Q: How does an antibody grip a site where acidic, basic and nonpolar side chains lie close together across helices, strands and loops? The target is the formylmethanofuran dehydrogenase subunit E domain-containing protein from a Candidatus Bathyarchaeota archaeon, and the binder is an antibody Fv.

Target sequence: MQKQVEPLKTIIEAAAKIHGHLGPFLVLGVKMGEAALKKLGGLQKGSLRVKLKVPLQTPYSCLIDGVQTATQCTVGNRKLELENSDENFIAGYFKNEDSDDVLVIRVKPHIIEALMTEMAPPNYPEEAMEALAWKTAEKTEEELFSFR

Starting Fv: VH: QVQLQQSDAELVKPGASVKISCKASGYDFAASYMHWAKQKPEQGLEWIGYIFVARGTTKYNEKFKGKATLTADKSSSTAYMQLNSLTSEDSAVYFCKRGILGHWGQGTTLTVSS VL: DIQMTQSPASLSVSVGETVTITCRASENIDNDLAWYQQKQGKSPQLLVYAANKLADGVPSRFSGSGSGTQYSLKINSLQSEDFGSYYCQHYPDYPLTFGGGTRLEIK

A: It has to complement that mixture in both shape and charge. Every structure and binding outcome here is computed rather than measured. Antibody residues are marked heavy or light, and the rest are the target's. Numbering runs sequentially along each chain, not by an antibody scheme. Each mutant is compared with the baseline, the best design so far.

Q: Assess whether light Asp30→Arg, in CDR-L1, damages binding to the target.

A: It does; predicted binding suffers badly. The aspartate only grazes Lys108 and Ser146, and the mutant cannot be placed reliably on the target. A positive charge beside Lys108 may be repelled.

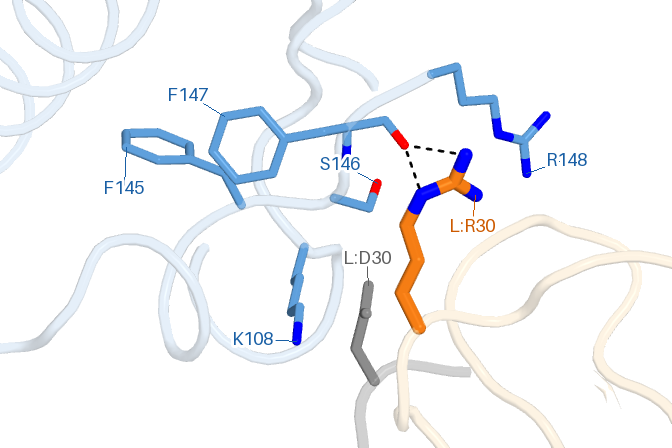
Light Asp30→Arg, with the old side chain gray, the new one orange, and target residues including Lys108, Ser146 and Arg148 blue. The close-ups each come from a single predicted structure, whose polar contacts are dashed; the discussion ignores those that don't recur across predictions.

Q: Is heavy Tyr50→Met, in CDR-H2, harmful or helpful?

A: Very harmful, the predictions suggest. Tyrosine hydrogen-bonds to Asn88 in a target loop, whereas methionine merely rests against it. That amide seems to need a polar partner.

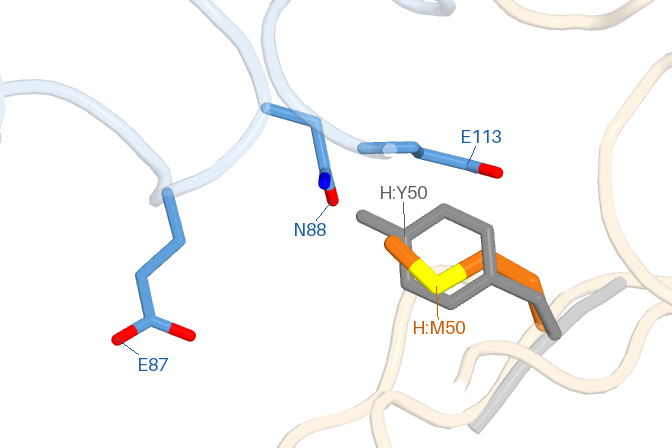
Heavy Tyr50→Met beside target Glu87, Asn88 and Glu113.

Q: Is binding worse or better with heavy Tyr33→Phe, in CDR-H1?

A: Far worse, as modelled. Tyrosine lies against the helical residues Glu113 and Met116, while phenylalanine yields no dependable complex. Only the hydroxyl is removed, which suggests a polar role that the packing alone does not explain.

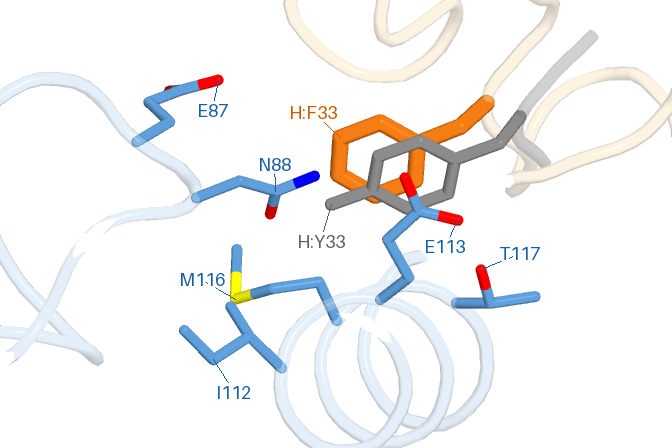
Heavy Tyr33→Phe with target residues including Asn88, Glu113 and Met116.

Q: Assess whether heavy Arg55→Lys, in CDR-H2, damages binding.

A: It does; computed binding falls sharply. Arginine hydrogen-bonds to Gln57 and the backbone of Thr58, and with lysine the binding geometry is uncertain. The charge is preserved, so arginine's reach and its flat array of hydrogen-bond donors probably matter.

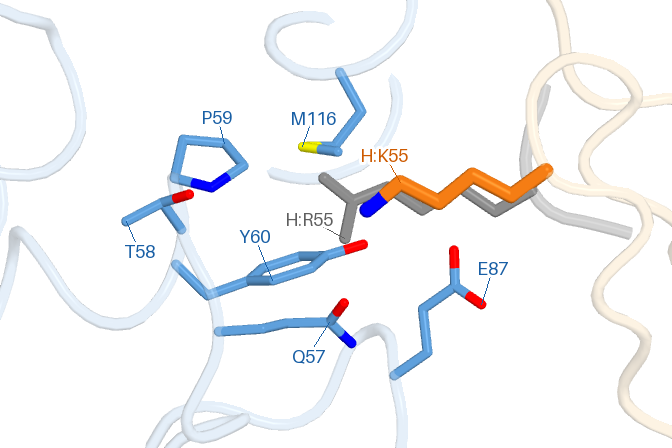
Heavy Arg55→Lys near target Gln57, Thr58 and Glu87.

Q: Is heavy Arg55→Leu harmful or helpful?

A: Severely harmful, by prediction. Leucine's short, nonpolar side chain cannot reproduce the bonds to Gln57 and Thr58. That is the likely cause, though there is no trustworthy complex to inspect.

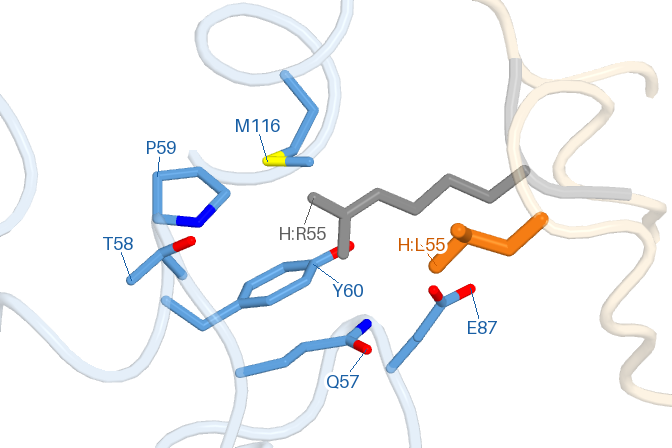
Heavy Arg55→Leu near target Gln57, Thr58 and Met116.

Q: Is binding worse or better with heavy Ala31→Ser, in CDR-H1?

A: Better, as predicted, and this mutant becomes the baseline. Serine sits against Ala120 and Pro121 just as alanine does. A small polar group may suit this helix end, but the contacts do not account for the gain.

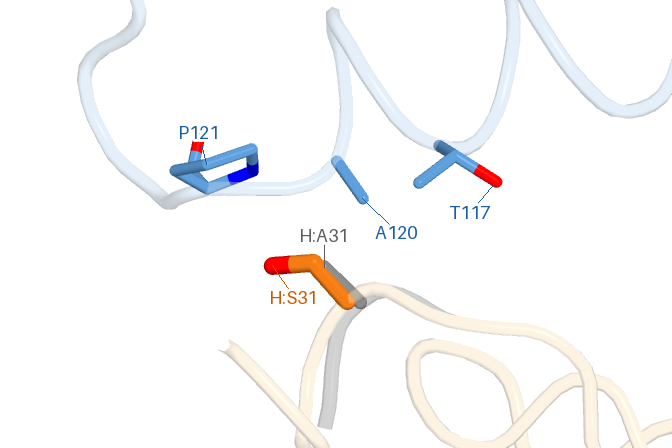
Heavy Ala31→Ser beside target Thr117, Ala120 and Pro121.

Q: Assess whether light Asp32→Asn, in CDR-L1, damages binding.

A: It does; modelled binding suffers greatly. Both side chains press against Lys108, but the salt bridge becomes a hydrogen bond. Elsewhere, heavy Lys59 leaves Asn88, while heavy Tyr33 bonds to Asn88, heavy Ile100 meets Pro109, and light Glu27 pairs with Arg148. Those additions fail to compensate, suggesting that the negative charge here is important.

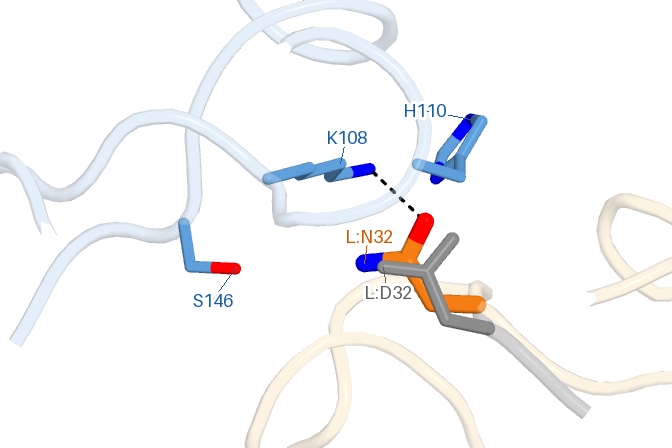
Light Asp32→Asn with target Lys108, His110 and Ser146.

Q: Is heavy Arg55→Tyr harmful or helpful?

A: Strongly harmful, according to the predictions. Tyrosine leans on Met116 instead of bonding to Gln57 and Thr58, and heavy Tyr50 loses its bond to Asn88. A new salt bridge from light Glu27 to Arg148 and a hydrogen bond from light Asp30 to Ser146 do not rescue it. Like lysine and leucine, tyrosine appears unable to match arginine's bonding geometry.

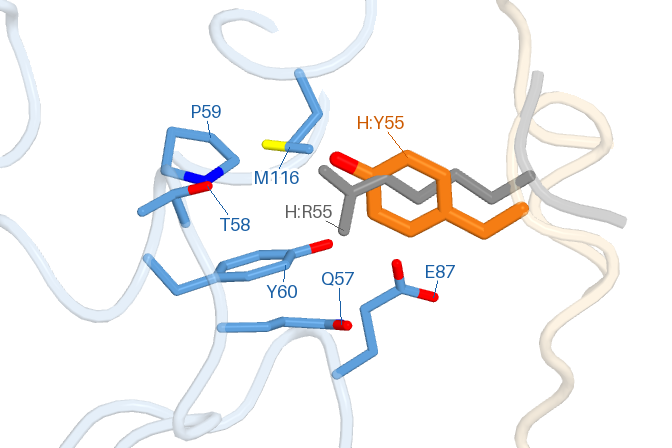
Heavy Arg55→Tyr near target Gln57, Thr58 and Met116.

Q: Is binding worse or better with heavy Asp28→Asn, in CDR-H1?

A: Neither; predicted binding is about the same, so the baseline stays. Either residue only brushes Pro121, and charge seems to matter little at this edge.

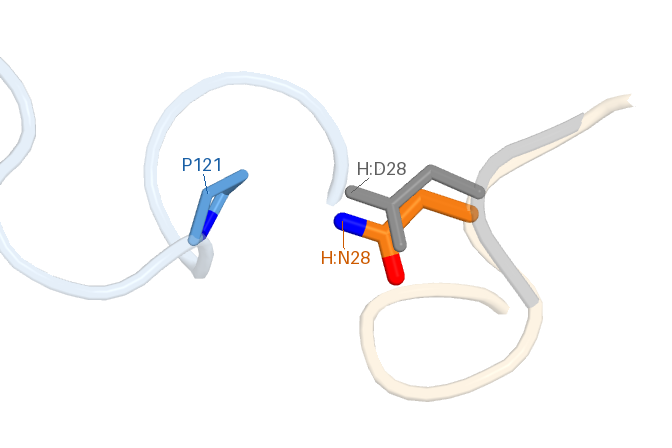
Heavy Asp28→Asn beside target Pro121.

Q: Assess whether heavy Thr57→Ser, in CDR-H2, damages binding.

A: It doesn't; computed binding is essentially stable. Serine keeps the hydrogen bond to Glu87 but gives up threonine's packing there, so the methyl group looks dispensable. With no gain, the baseline keeps threonine.

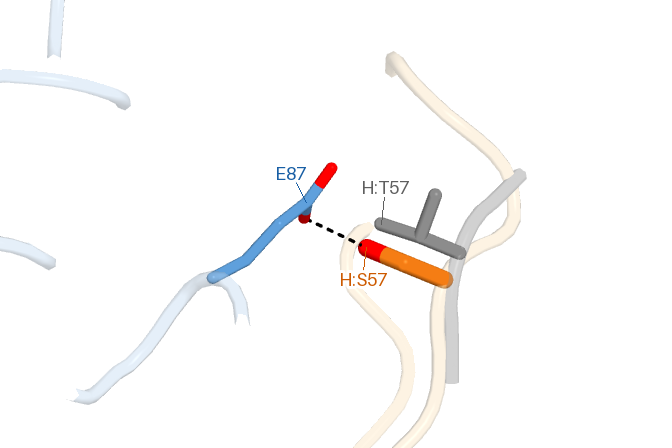
Heavy Thr57→Ser beside target Glu87.

Q: Is light Asp30→Asn harmful or helpful?

A: Neither, as far as the predictions show, and it is not carried forward. In the current baseline this aspartate forms a salt bridge with Lys108, whereas asparagine only skims Lys108 and Ser146. Heavy Tyr33 and light Tyr94 gain hydrogen bonds to Asn88, and light Glu27 pairs with Arg148, while packing is lost between heavy Thr57 and Glu87 and between heavy Lys59 and Asn88. The position seems to accept a neutral residue of similar size, though not the larger, positive arginine.

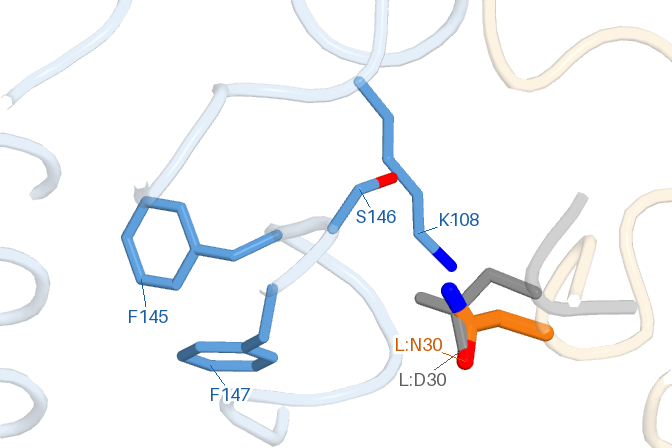
Light Asp30→Asn near target Lys108, Phe145 and Ser146.

Q: Is binding worse or better with heavy Phe52→Leu, in CDR-H2?

A: Much worse, by prediction. The phenyl ring lies against Met116, and the leucine mutant has no convincing placement. Methionine often pairs well with aromatic faces, so a smaller, branched hydrophobe may be a poor substitute.

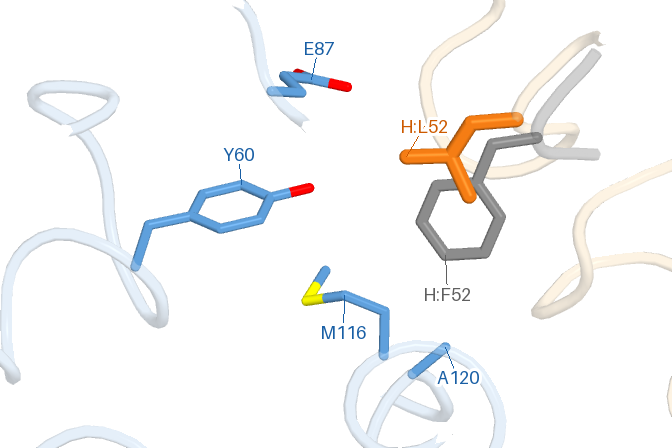
Heavy Phe52→Leu with target Tyr60, Glu87, Met116 and Ala120.

Q: Assess whether heavy Phe52→Tyr damages binding.

A: It doesn't; modelled binding holds roughly steady. Tyrosine keeps the contact with Met116 and adds a hydrogen bond to its backbone, while heavy Ser31 loses its packing against Pro121. This supports the idea that the ring is what counts. Phenylalanine stays in the baseline.

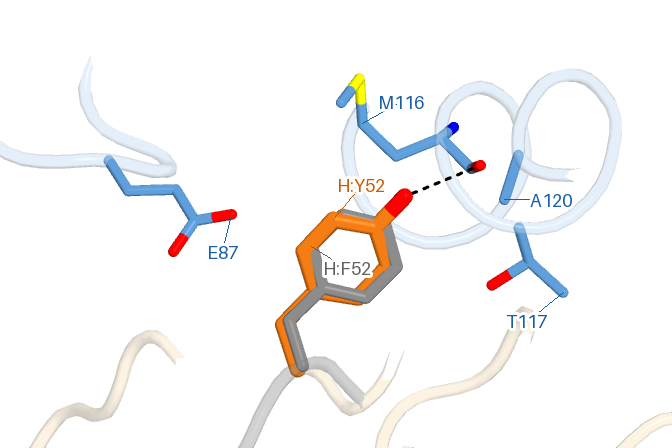
Heavy Phe52→Tyr near target Met116, Thr117 and Ala120.

Q: Is light Asp93→Gly, in CDR-L3, harmful or helpful?

A: Neither, apparently; predicted binding hardly moves, and the baseline stands. The salt bridge to Arg106 disappears, leaving glycine in faint contact with Pro109, and light Asp30 gains a hydrogen bond to Ser146. Either the bridge contributes little or the new bond offsets its loss.

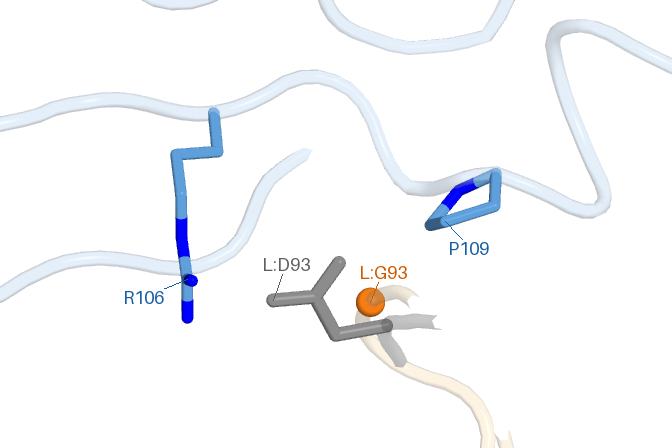
Light Asp93→Gly beside target Arg106 and Pro109.

Q: Is binding worse or better with heavy Ile100→Asn, in CDR-H3?

A: Far worse, as computed. Isoleucine fits against His110 and Glu113 on the helix, and asparagine gives no reliable arrangement. Even polar residues offer surfaces for packing, and an amide here may shed water without finding good partners.

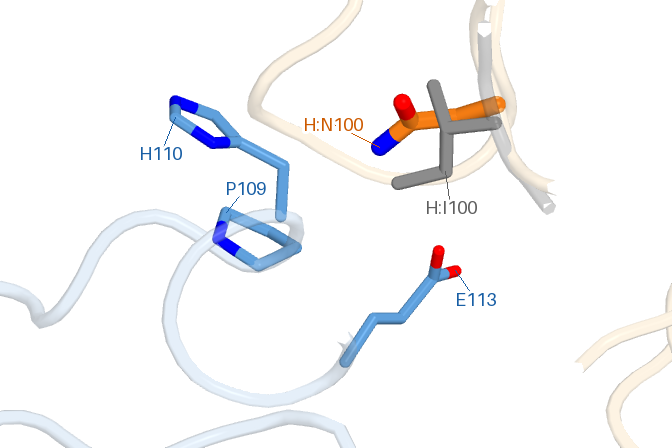
Heavy Ile100→Asn with target Pro109, His110 and Glu113.

Q: Assess whether light Pro92→Tyr, in CDR-L3, damages binding.

A: It doesn't; predicted binding improves, making this mutant the baseline. Proline scarcely reaches Arg106 and Pro109, whereas tyrosine settles against Lys108 and Ser146. The backbone of heavy Ile100 also gains a hydrogen bond to Glu113. The ring plausibly covers unused surface, though removing proline may also let the loop adjust.

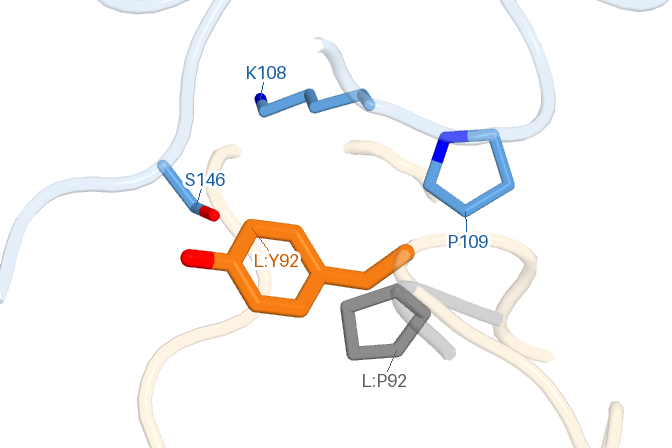
Light Pro92→Tyr beside target Lys108, Pro109 and Ser146.

Q: Which design is best overall?

A: The one carrying heavy Ala31→Ser and light Pro92→Tyr. It is predicted to bind far better than the starting Fv, with a confidently modelled interface.

Final Fv: VH: QVQLQQSDAELVKPGASVKISCKASGYDFASSYMHWAKQKPEQGLEWIGYIFVARGTTKYNEKFKGKATLTADKSSSTAYMQLNSLTSEDSAVYFCKRGILGHWGQGTTLTVSS VL: DIQMTQSPASLSVSVGETVTITCRASENIDNDLAWYQQKQGKSPQLLVYAANKLADGVPSRFSGSGSGTQYSLKINSLQSEDFGSYYCQHYYDYPLTFGGGTRLEIK

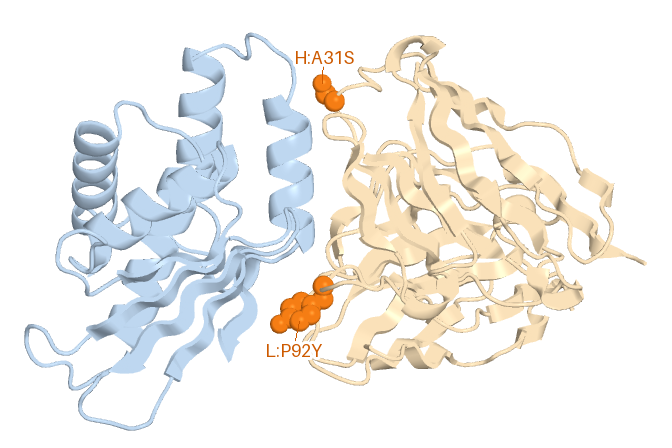
The whole final complex, with the target pale blue, the binder pale orange, and heavy Ser31 and light Tyr92 as orange spheres.

Q: What does this target want from a binder?

A: Along the helix bearing His110, Glu113 and Met116, the predictions favor nonpolar heavy Ile100, heavy Tyr33 with its hydroxyl, and an aromatic ring at heavy 52, plus serine over alanine at heavy 31. At the target's loops they favor specific hydrogen bonds, from heavy Arg55 to Gln57 and Thr58 and from heavy Tyr50 to Asn88. Around Lys108 they favor the negative charge of light Asp32 and the broad ring of light Tyr92. Heavy His35, heavy Lys59, light Tyr91 and light Tyr94 also make contact, but no mutation tests them.

There is modelled latitude for asparagine at heavy 28 or light 30, serine at heavy 57 and glycine at light 93, each taken alone. The predictions argue against arginine at light 30, a polar amide at heavy 100 and methionine at heavy 50. They also disfavor swaps that look conservative but remove a particular feature: the hydroxyl of heavy Tyr33, the ring of heavy Phe52, the guanidinium of heavy Arg55 or the charge of light Asp32.